# Mutating a nanobody against a Helicobacter STAS domain-containing protein

The target was a STAS domain-containing protein from Helicobacter: MPNVFTMEGGIEDRRLSVVCTGQIRDYDEYKNFKSDLFELAETDEISHLKNKAFDVLEVKFIDSHPLPTCLIGFFLKLYERDKISVNLITNENKMLSFFIAMFLDEKLNVKLFL

The starting nanobody, numbered sequentially along its chain: DVQLVESGGGLVQPGGSLRLSCAASGRTFSIYSMGWFRQAPGKEREFIGAIKWNGNLIYYALSEYGRFTISRDNSKNTLYLQMNSLRPEDTAVYYCAADLSGLSSNPEDYDYWGQGTLVTVSS

Backbone model:
Amino acid sequence: MPNVFTMEGGIEDRRLSVVCTGQIRDYDEYKNFKSDLFELAETDEISHLKNKAFDVLEVKFIDSHPLPTCLIGFFLKLYERDKISVNLITNENKMLSFFIAMFLDEKLNVKLFL
Amino acid sequence: DVQLVESGGGLVQPGGSLRLSCAASGRTFSIYSMGWFRQAPGKEREFIGAIKWNGNLIYYALSEYGRFTISRDNSKNTLYLQMNSLRPEDTAVYYCAADLSGLSSNPEDYDYWGQGTLVTVSS
Repeated sequence: MPNVFTMEGGIEDRRLSVVCTGQIRDYDEYKNFKSDLFELAETDEISHLKNKAFDVLEVKFIDSHPLPTCLIGFFLKLYERDKISVNLITNENKMLSFFIAMFLDEKLNVKLFL
Repeated sequence: DVQLVESGGGLVQPGGSLRLSCAASGRTFSIYSMGWFRQAPGKEREFIGAIKWNGNLIYYALSEYGRFTISRDNSKNTLYLQMNSLRPEDTAVYYCAADLSGLSSNPEDYDYWGQGTLVTVSS
């Protein structure tokens, strides 16, 4: 079954840059999101835990709100546990407002683009 | 085994656009992840990008991101490379490649290759 979301991007100089279009609706799609993200860094989740593949993650979300709680938790783990700079960019004011209300916009550098 | 044939190459002016196609025959196209590579005279083969078998994940060499777009149509067994804002340094032979594994920037990971199509960007 095809995913609702699509992902594109790549890695250069330990900076993983990603564009995700569409919603991540459930736990299975969240697992696919993680697997796809690490694949763009030519690694996997287990290998990343042993030797971090990137120091900066930038994700541009197009029409992706709302994000599932497990995905937000994953970004927080990257920031807090792995000390990765996480930058989330969205085209939806509702997503930015949600992260501000949760006091997570500064930790994950959440911004709006037009 | 899968057989790959690139087409759509030719002469184009700087700033122009060109769409390359890679037609697959033999085994089912939809089980392969596909890549685009290019090789300019006297240079090593360069990774452009790759697309997962289901089309939902695209890996780009970031130097070309924004100018080049990879897509696939599994119903037509065809891989595409849309090239915009072409420059003389884009002049090369362009190759498509197929692999049953995940996405890779390493040409050695790809088992099947087309013969290439020449793109010349010149005024």

Every structure and binding outcome here was predicted by computer rather than measured.

## Tyr59Phe

Where Tyr59Phe was made in CDR2, the nanobody's predicted affinity fell sharply. Tyr59 had rested against the target's Gly10, Leu40 and Glu42, hydrogen bonding to the last. Phenylalanine, which lacks the hydroxyl, kept only Leu40 of these and picked up Thr43. The hydroxyl probably anchored the ring, and the starting design remained the current lead.

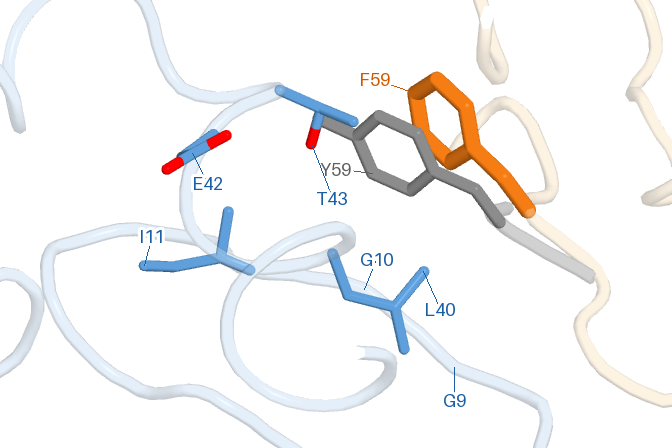
Tyr59Phe, with the old side chain in gray, the new one in orange, and target residues including Gly10, Leu40, Glu42 and Thr43 in blue. Throughout, dashed lines are the polar contacts of just the one model drawn; the description keeps to bonds found in a majority of the models.

## Lys52Gln, Leu57Arg and Leu103Lys

With Lys52Gln, Leu57Arg and Leu103Lys included, the binder was expected to fall far short of the current lead. In CDR2, Lys52 had formed salt bridges to the target's Asp36 and Glu39, while Leu57 nestled among those acids, Met7 and Leu40. Leu103 in CDR3 had also leaned on Glu39. The mutant could not be placed reliably, so the loss could not be traced to any one mutation.

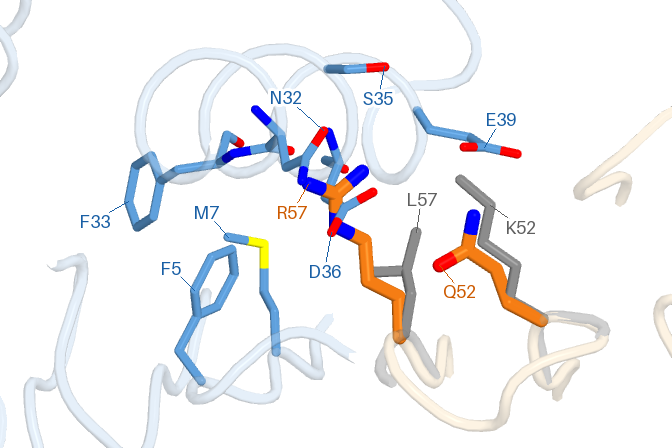
Leu57Arg and Lys52Gln, overlaid on the earlier pose near target Met7, Asp36 and Glu39.

## Leu57Arg, Ile58Trp and Leu103Tyr

When Leu57Arg, Ile58Trp and Leu103Tyr were applied, modeled binding weakened greatly. Ile58 in CDR2 had paired its backbone with the target strand at Met7 and Gly9, while both leucines touched the target helix. Three larger side chains may have crowded the interface, but no dependable binding position emerged to confirm that.

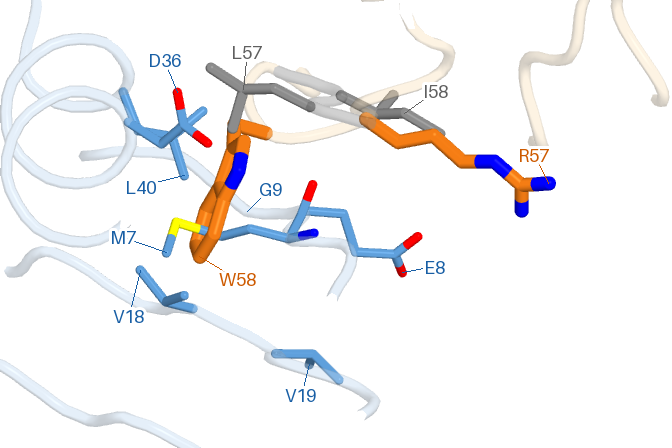
Ile58Trp and Leu57Arg, superimposed on the earlier pose beside target Met7, Glu8, Gly9, Asp36 and Leu40.

## Gly102Lys and Ser104Thr

For the mutant carrying Gly102Lys and Ser104Thr in CDR3, predicted affinity was higher than the current lead's. Gly102 had only grazed the target's Glu39, whereas lysine lay against it. Position 104 stayed in marginal contact with target Glu42. A long, positive side chain beside an acid is a plausible source of the gain, though neither mutation was made alone. Both were carried forward.

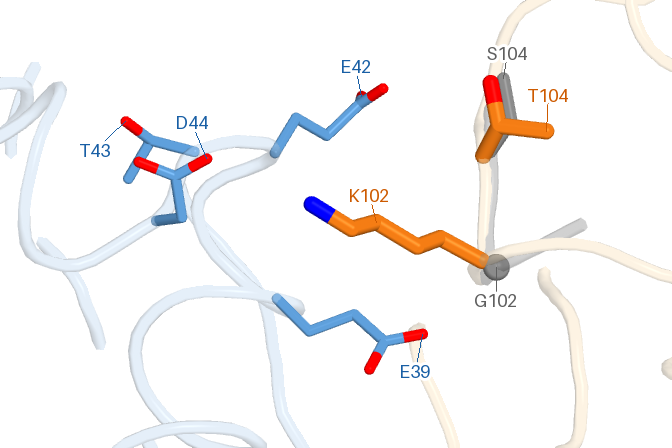
Gly102Lys and Ser104Thr near target Glu39, Glu42, Thr43 and Asp44.

## Leu57Ile

The modeled complex suggested that Leu57Ile loosened binding considerably relative to the current lead. Isoleucine still met the target's Met7, Asp36 and Leu40, but both it and the binder's Lys102 lost their packing against Glu39. Leucine and isoleucine are similarly hydrophobic, so the problem was probably shape: isoleucine branches closer to the backbone.

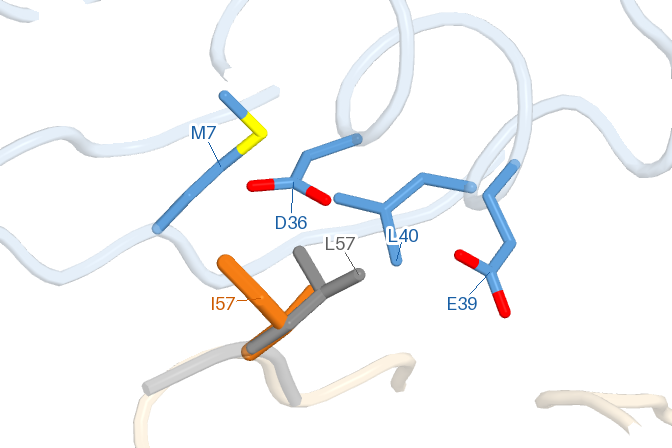
Leu57Ile among target Met7, Asp36, Glu39 and Leu40.

## Ser105Lys

The Ser105Lys mutant, set against the current lead, was a much weaker predicted binder. This CDR3 serine had hydrogen bonded to the target's Glu42, while lysine merely brushed Thr43. The binder's Tyr59 also switched from Glu42 to Thr43, and its Asn56 came away from target Thr6. Despite a complementary charge, lysine seemed too long to preserve the bonds around Glu42.

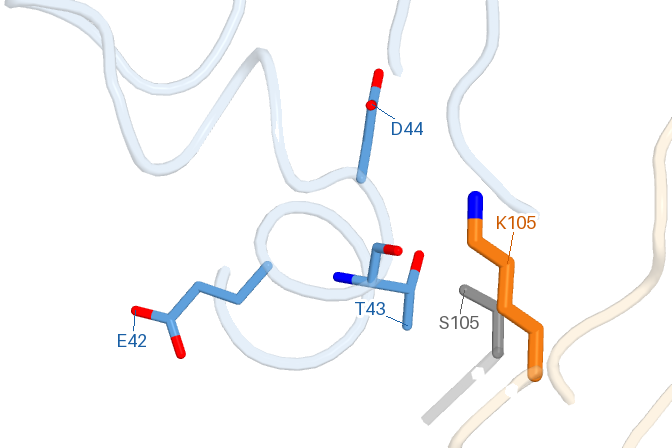
Ser105Lys beside target Glu42, Thr43 and Asp44.

## Gly55Ser, Ile58Glu and Thr104Ser

Where Gly55Ser, Ile58Glu and Thr104Ser were combined, computed affinity dropped steeply. Gly55 in CDR2 had made no lasting contact, and Thr104 only a faint one. Ile58, however, lay against the target's Glu8 in the current lead, so a glutamate there may have been repelled. With three mutations and no trustworthy complex, that remained a guess.

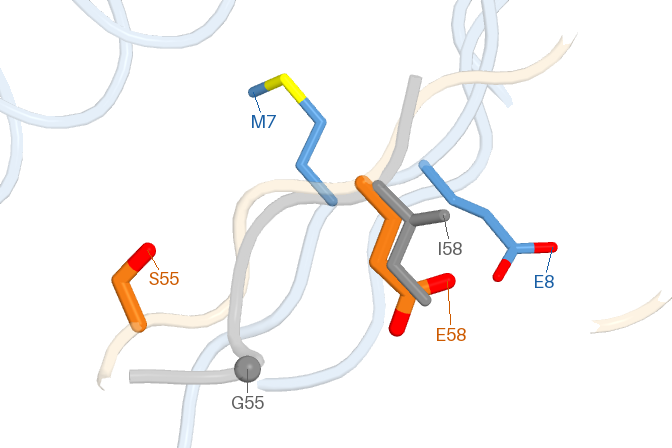
Ile58Glu and Gly55Ser, placed on the earlier pose with target Met7 and Glu8.

## Ile58Lys

With Ile58Lys included, the binder was predicted to track the current lead closely. Lysine kept the backbone hydrogen bonds to the target's Met7 and Gly9 and the packing against Glu8. The position appeared to work mainly through its backbone, with no evident reward for a positive charge. Ile58 stayed.

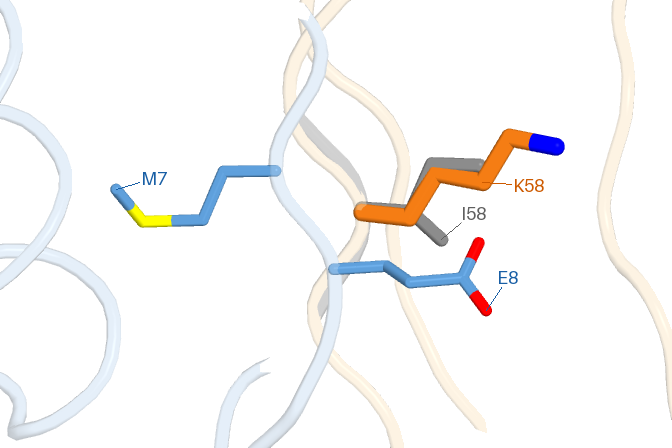
Ile58Lys next to target Met7 and Glu8.

## Ile58Glu and Lys102Gly

When Ile58Glu and Lys102Gly were applied, the predicted hold on the target weakened severely. The pair put an acid near the target's Glu8 and removed the lysine that had touched Glu39. Both made the binder more negative, which would plausibly suit this acidic surface poorly, but the mutant's placement was too uncertain to show new contacts.

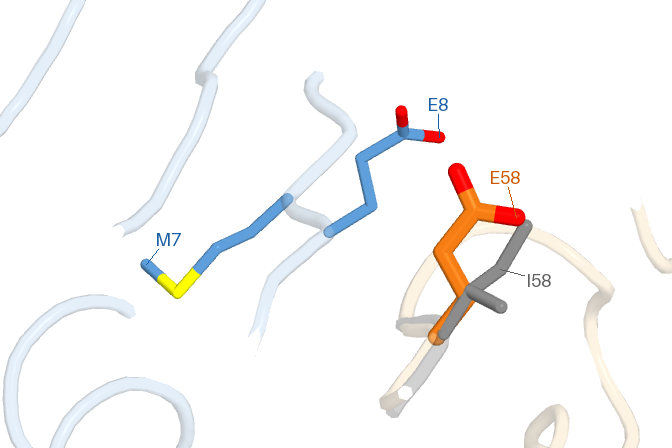
Ile58Glu, overlaid on the earlier pose by target Met7 and Glu8.

## Leu103Arg

For Leu103Arg, computed affinity was far lower than the current lead's. Leu103 had both a backbone hydrogen bond and close packing with the target's Glu39. Arginine hardly reached that residue, and the binder's Asn56 lost contact with target Thr6. Fit apparently mattered more here than an opposite charge.

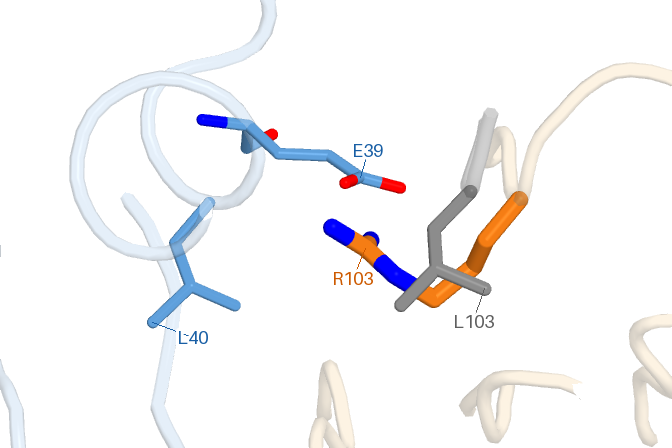
Leu103Arg alongside target Glu39 and Leu40.

## Lys52Leu, Ile58Glu and Lys102Gly

Modeling suggested that Lys52Leu, Ile58Glu and Lys102Gly together loosened binding drastically. Leucine could not replace Lys52's salt bridges to the target's Asp36 and Glu39, glycine offered Glu39 no side chain, and position 58 again brought an acid toward Glu8. No convincing complex formed. A charge mismatch seemed likely, though each mutation's share was unknown.

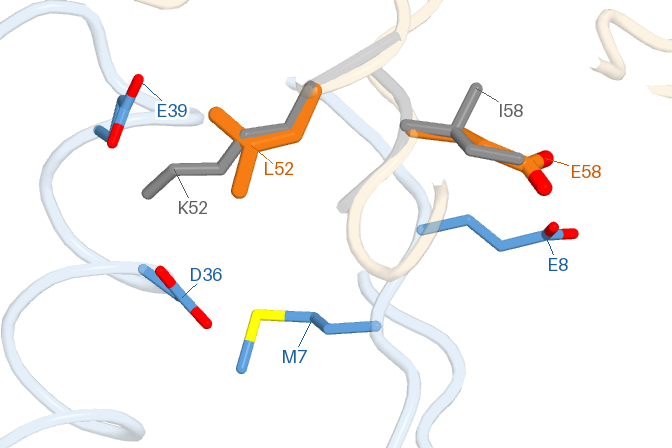
Ile58Glu and Lys52Leu, superimposed on the earlier pose with target Met7, Glu8, Asp36 and Glu39.

## Lys102Asn

The Lys102Asn mutant was a weaker binder than the current lead in the prediction. Asparagine still sat against the target's Glu39, so no lost contact explained the decline. Lysine's charge or longer reach may have helped beside that acid, and it was retained.

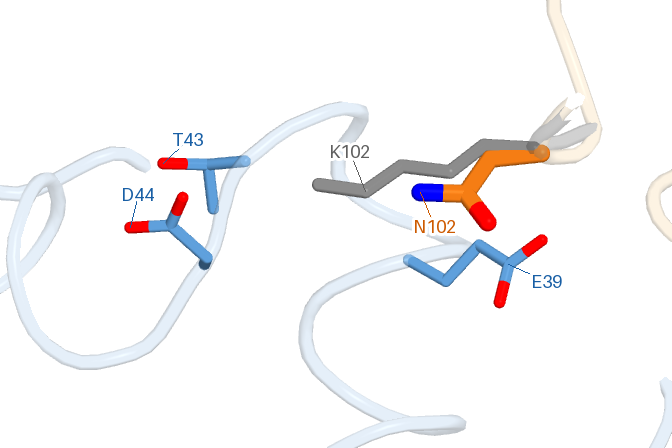
Lys102Asn near target Glu39, Thr43 and Asp44.

## Lys52Arg

Where Lys52Arg was made, predicted affinity climbed. Arginine kept both salt bridges to the target's Asp36 and Glu39, although the binder's Asn56 no longer rested on target Thr6. No new partner accounted for the gain, but arginine's broad guanidinium group may span two carboxylates better than lysine's single amine. This mutant became the current lead.

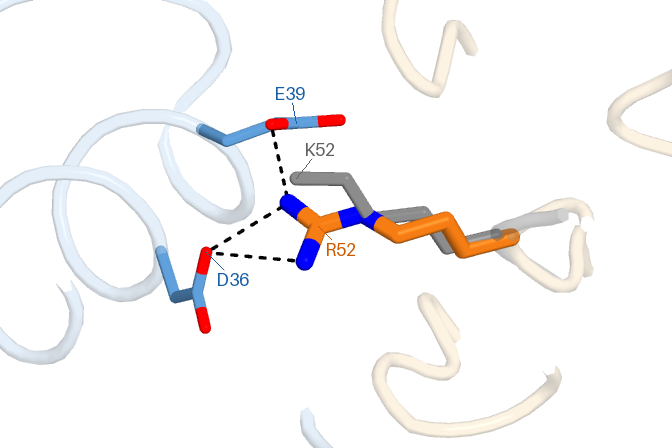
Lys52Arg with target Asp36 and Glu39.

## Glu108Asp

With Glu108Asp included, the binder was expected to roughly match the current lead. Neither acid at this CDR3 position touched the target consistently, and shortening the side chain left its charge intact. The mutation was not adopted at this step.

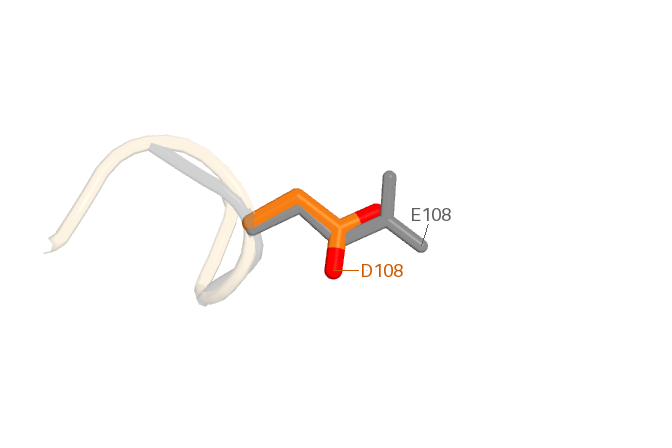
Glu108Asp, with no target residue close enough to be drawn.

## Leu103Ile

When Leu103Ile was applied, modeled binding weakened. Isoleucine preserved both the backbone hydrogen bond and the packing with the target's Glu39, so the contacts did not explain the loss. As the arginine result also suggested, this position may prefer leucine's particular shape.

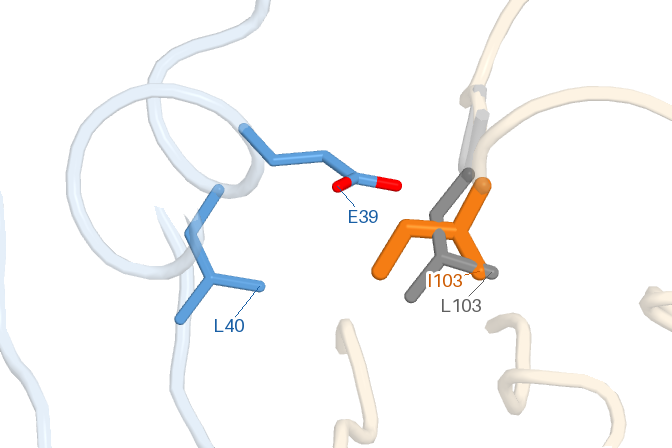
Leu103Ile beside target Glu39 and Leu40.

## Asp99Arg, Glu108Asp and Asp109Leu

For the mutant combining Asp99Arg, Glu108Asp and Asp109Leu, predicted affinity was higher than the current lead's. None of these CDR3 positions made sustained target contact before or after, leaving no direct explanation. Removing two acids and adding an arginine may have eased long-range repulsion or altered the loop's preferred shape. Glu108Asp alone had changed little, and the other two were never separated. All three were carried forward.

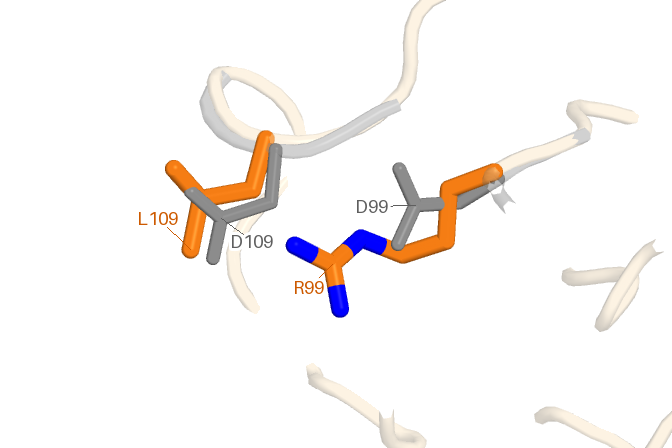
Asp99Arg and Asp109Leu, with no target residue near enough to appear.

## Leu57Lys

Modeling suggested that Leu57Lys bound far more loosely than the current lead. Leucine had fitted among the target's Met7, Asp36, Glu39 and Leu40, whereas the lysine mutant found no reliable position. Despite the two acids, this spot probably needed a well-shaped nonpolar group against Met7 and Leu40.

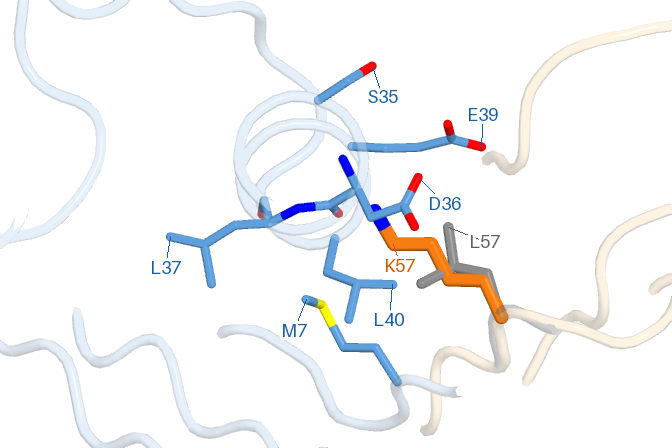
Leu57Lys, placed on the earlier pose among target Met7, Asp36, Glu39 and Leu40.

## Asn56His and Leu103His

The mutant with Asn56His and Leu103His, set against the current lead, was a far weaker predicted binder. His56 in CDR2 kept the backbone bond to the target's Met7 and added contact with Thr6. His103 lay against target Glu39, as leucine had, and formed hydrogen bonds with it, including one to its backbone. These seemingly favorable contacts did not account for the drop, and neither mutation could be singled out.

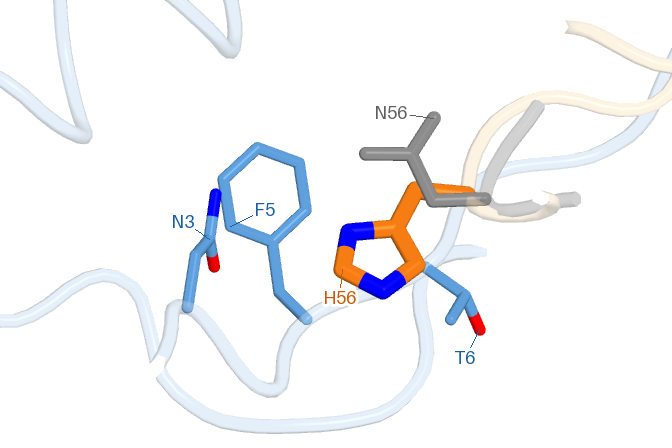
Asn56His near target Asn3, Phe5 and Thr6.

## Arg52Leu and Lys102Asn

Where Arg52Leu and Lys102Asn were made together, computed affinity plunged. Position 52 lost its salt bridges to the target's Asp36 and Glu39, while Asn102 still touched Glu39. The binder's Leu103 also lost its packing there, and hydrogen bonds from its Tyr65 to target Glu8 and its Thr104 to target Glu42 disappeared. Losing the salt bridges may have unsettled the wider interface, though Lys102Asn had also been costly alone.

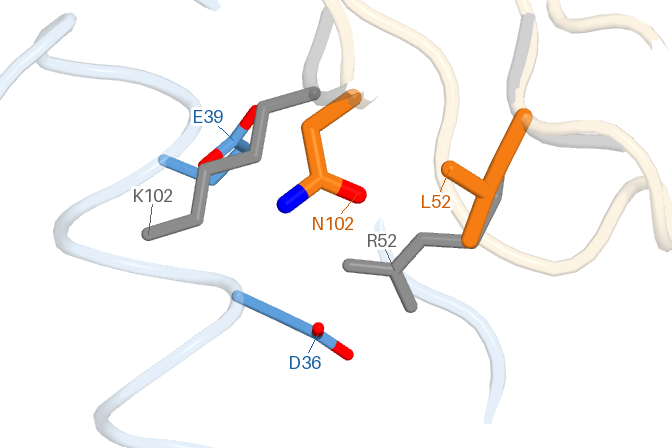
Lys102Asn and Arg52Leu with target Asp36 and Glu39.

## The final design

The best design carried Lys52Arg, Asp99Arg, Gly102Lys, Ser104Thr, Glu108Asp and Asp109Leu. It was predicted to bind far better than the starting nanobody, with a confidently modeled interface.

Its sequence: DVQLVESGGGLVQPGGSLRLSCAASGRTFSIYSMGWFRQAPGKEREFIGAIRWNGNLIYYALSEYGRFTISRDNSKNTLYLQMNSLRPEDTAVYYCAARLSKLTSNPDLYDYWGQGTLVTVSS

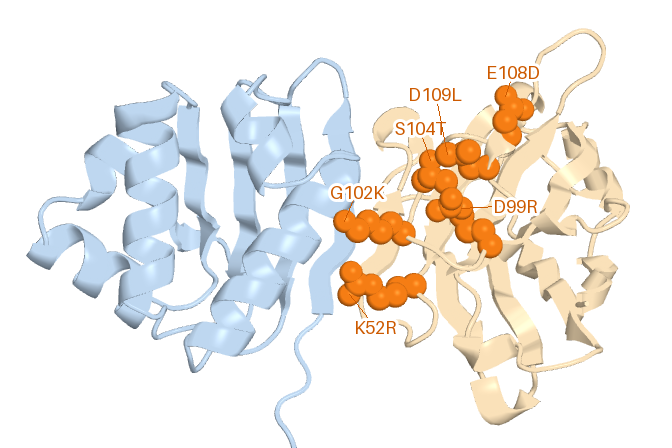
The whole final complex, with the target in pale blue, the binder in pale orange and the side chains that differ from the start as orange spheres.

## What this target wants from a binder

The predictions favored a binder that gripped both a strand and a helix of the target. Along the strand, the backbones of the binder's Asn56, Ile58 and Tyr60 paired with target Met7 and Gly9. The framework helped too, with Leu62 covering target Gly10 through Glu12 and Tyr65 hydrogen bonding to Glu8. Position 58 accepted isoleucine or lysine.

At the helix, the models preferred arginine at binder position 52 to bridge target Asp36 and Glu39, lysine at 102, and leucine at both 57 and 103. Around target Glu42, they favored hydroxyl-bearing side chains at binder positions 59 and 105, a tyrosine and a serine, joined in the final design by a hydrogen bond from Thr104.

A less acidic CDR3 also appeared helpful, but positive charge was no substitute for fit. The predictions argued against lysine at binder positions 57 or 105, arginine at 103, isoleucine in place of either leucine, and removal of Tyr59's hydroxyl. Glutamate at 58 and an uncharged residue at 52 also looked worth avoiding, although both were seen only alongside other mutations.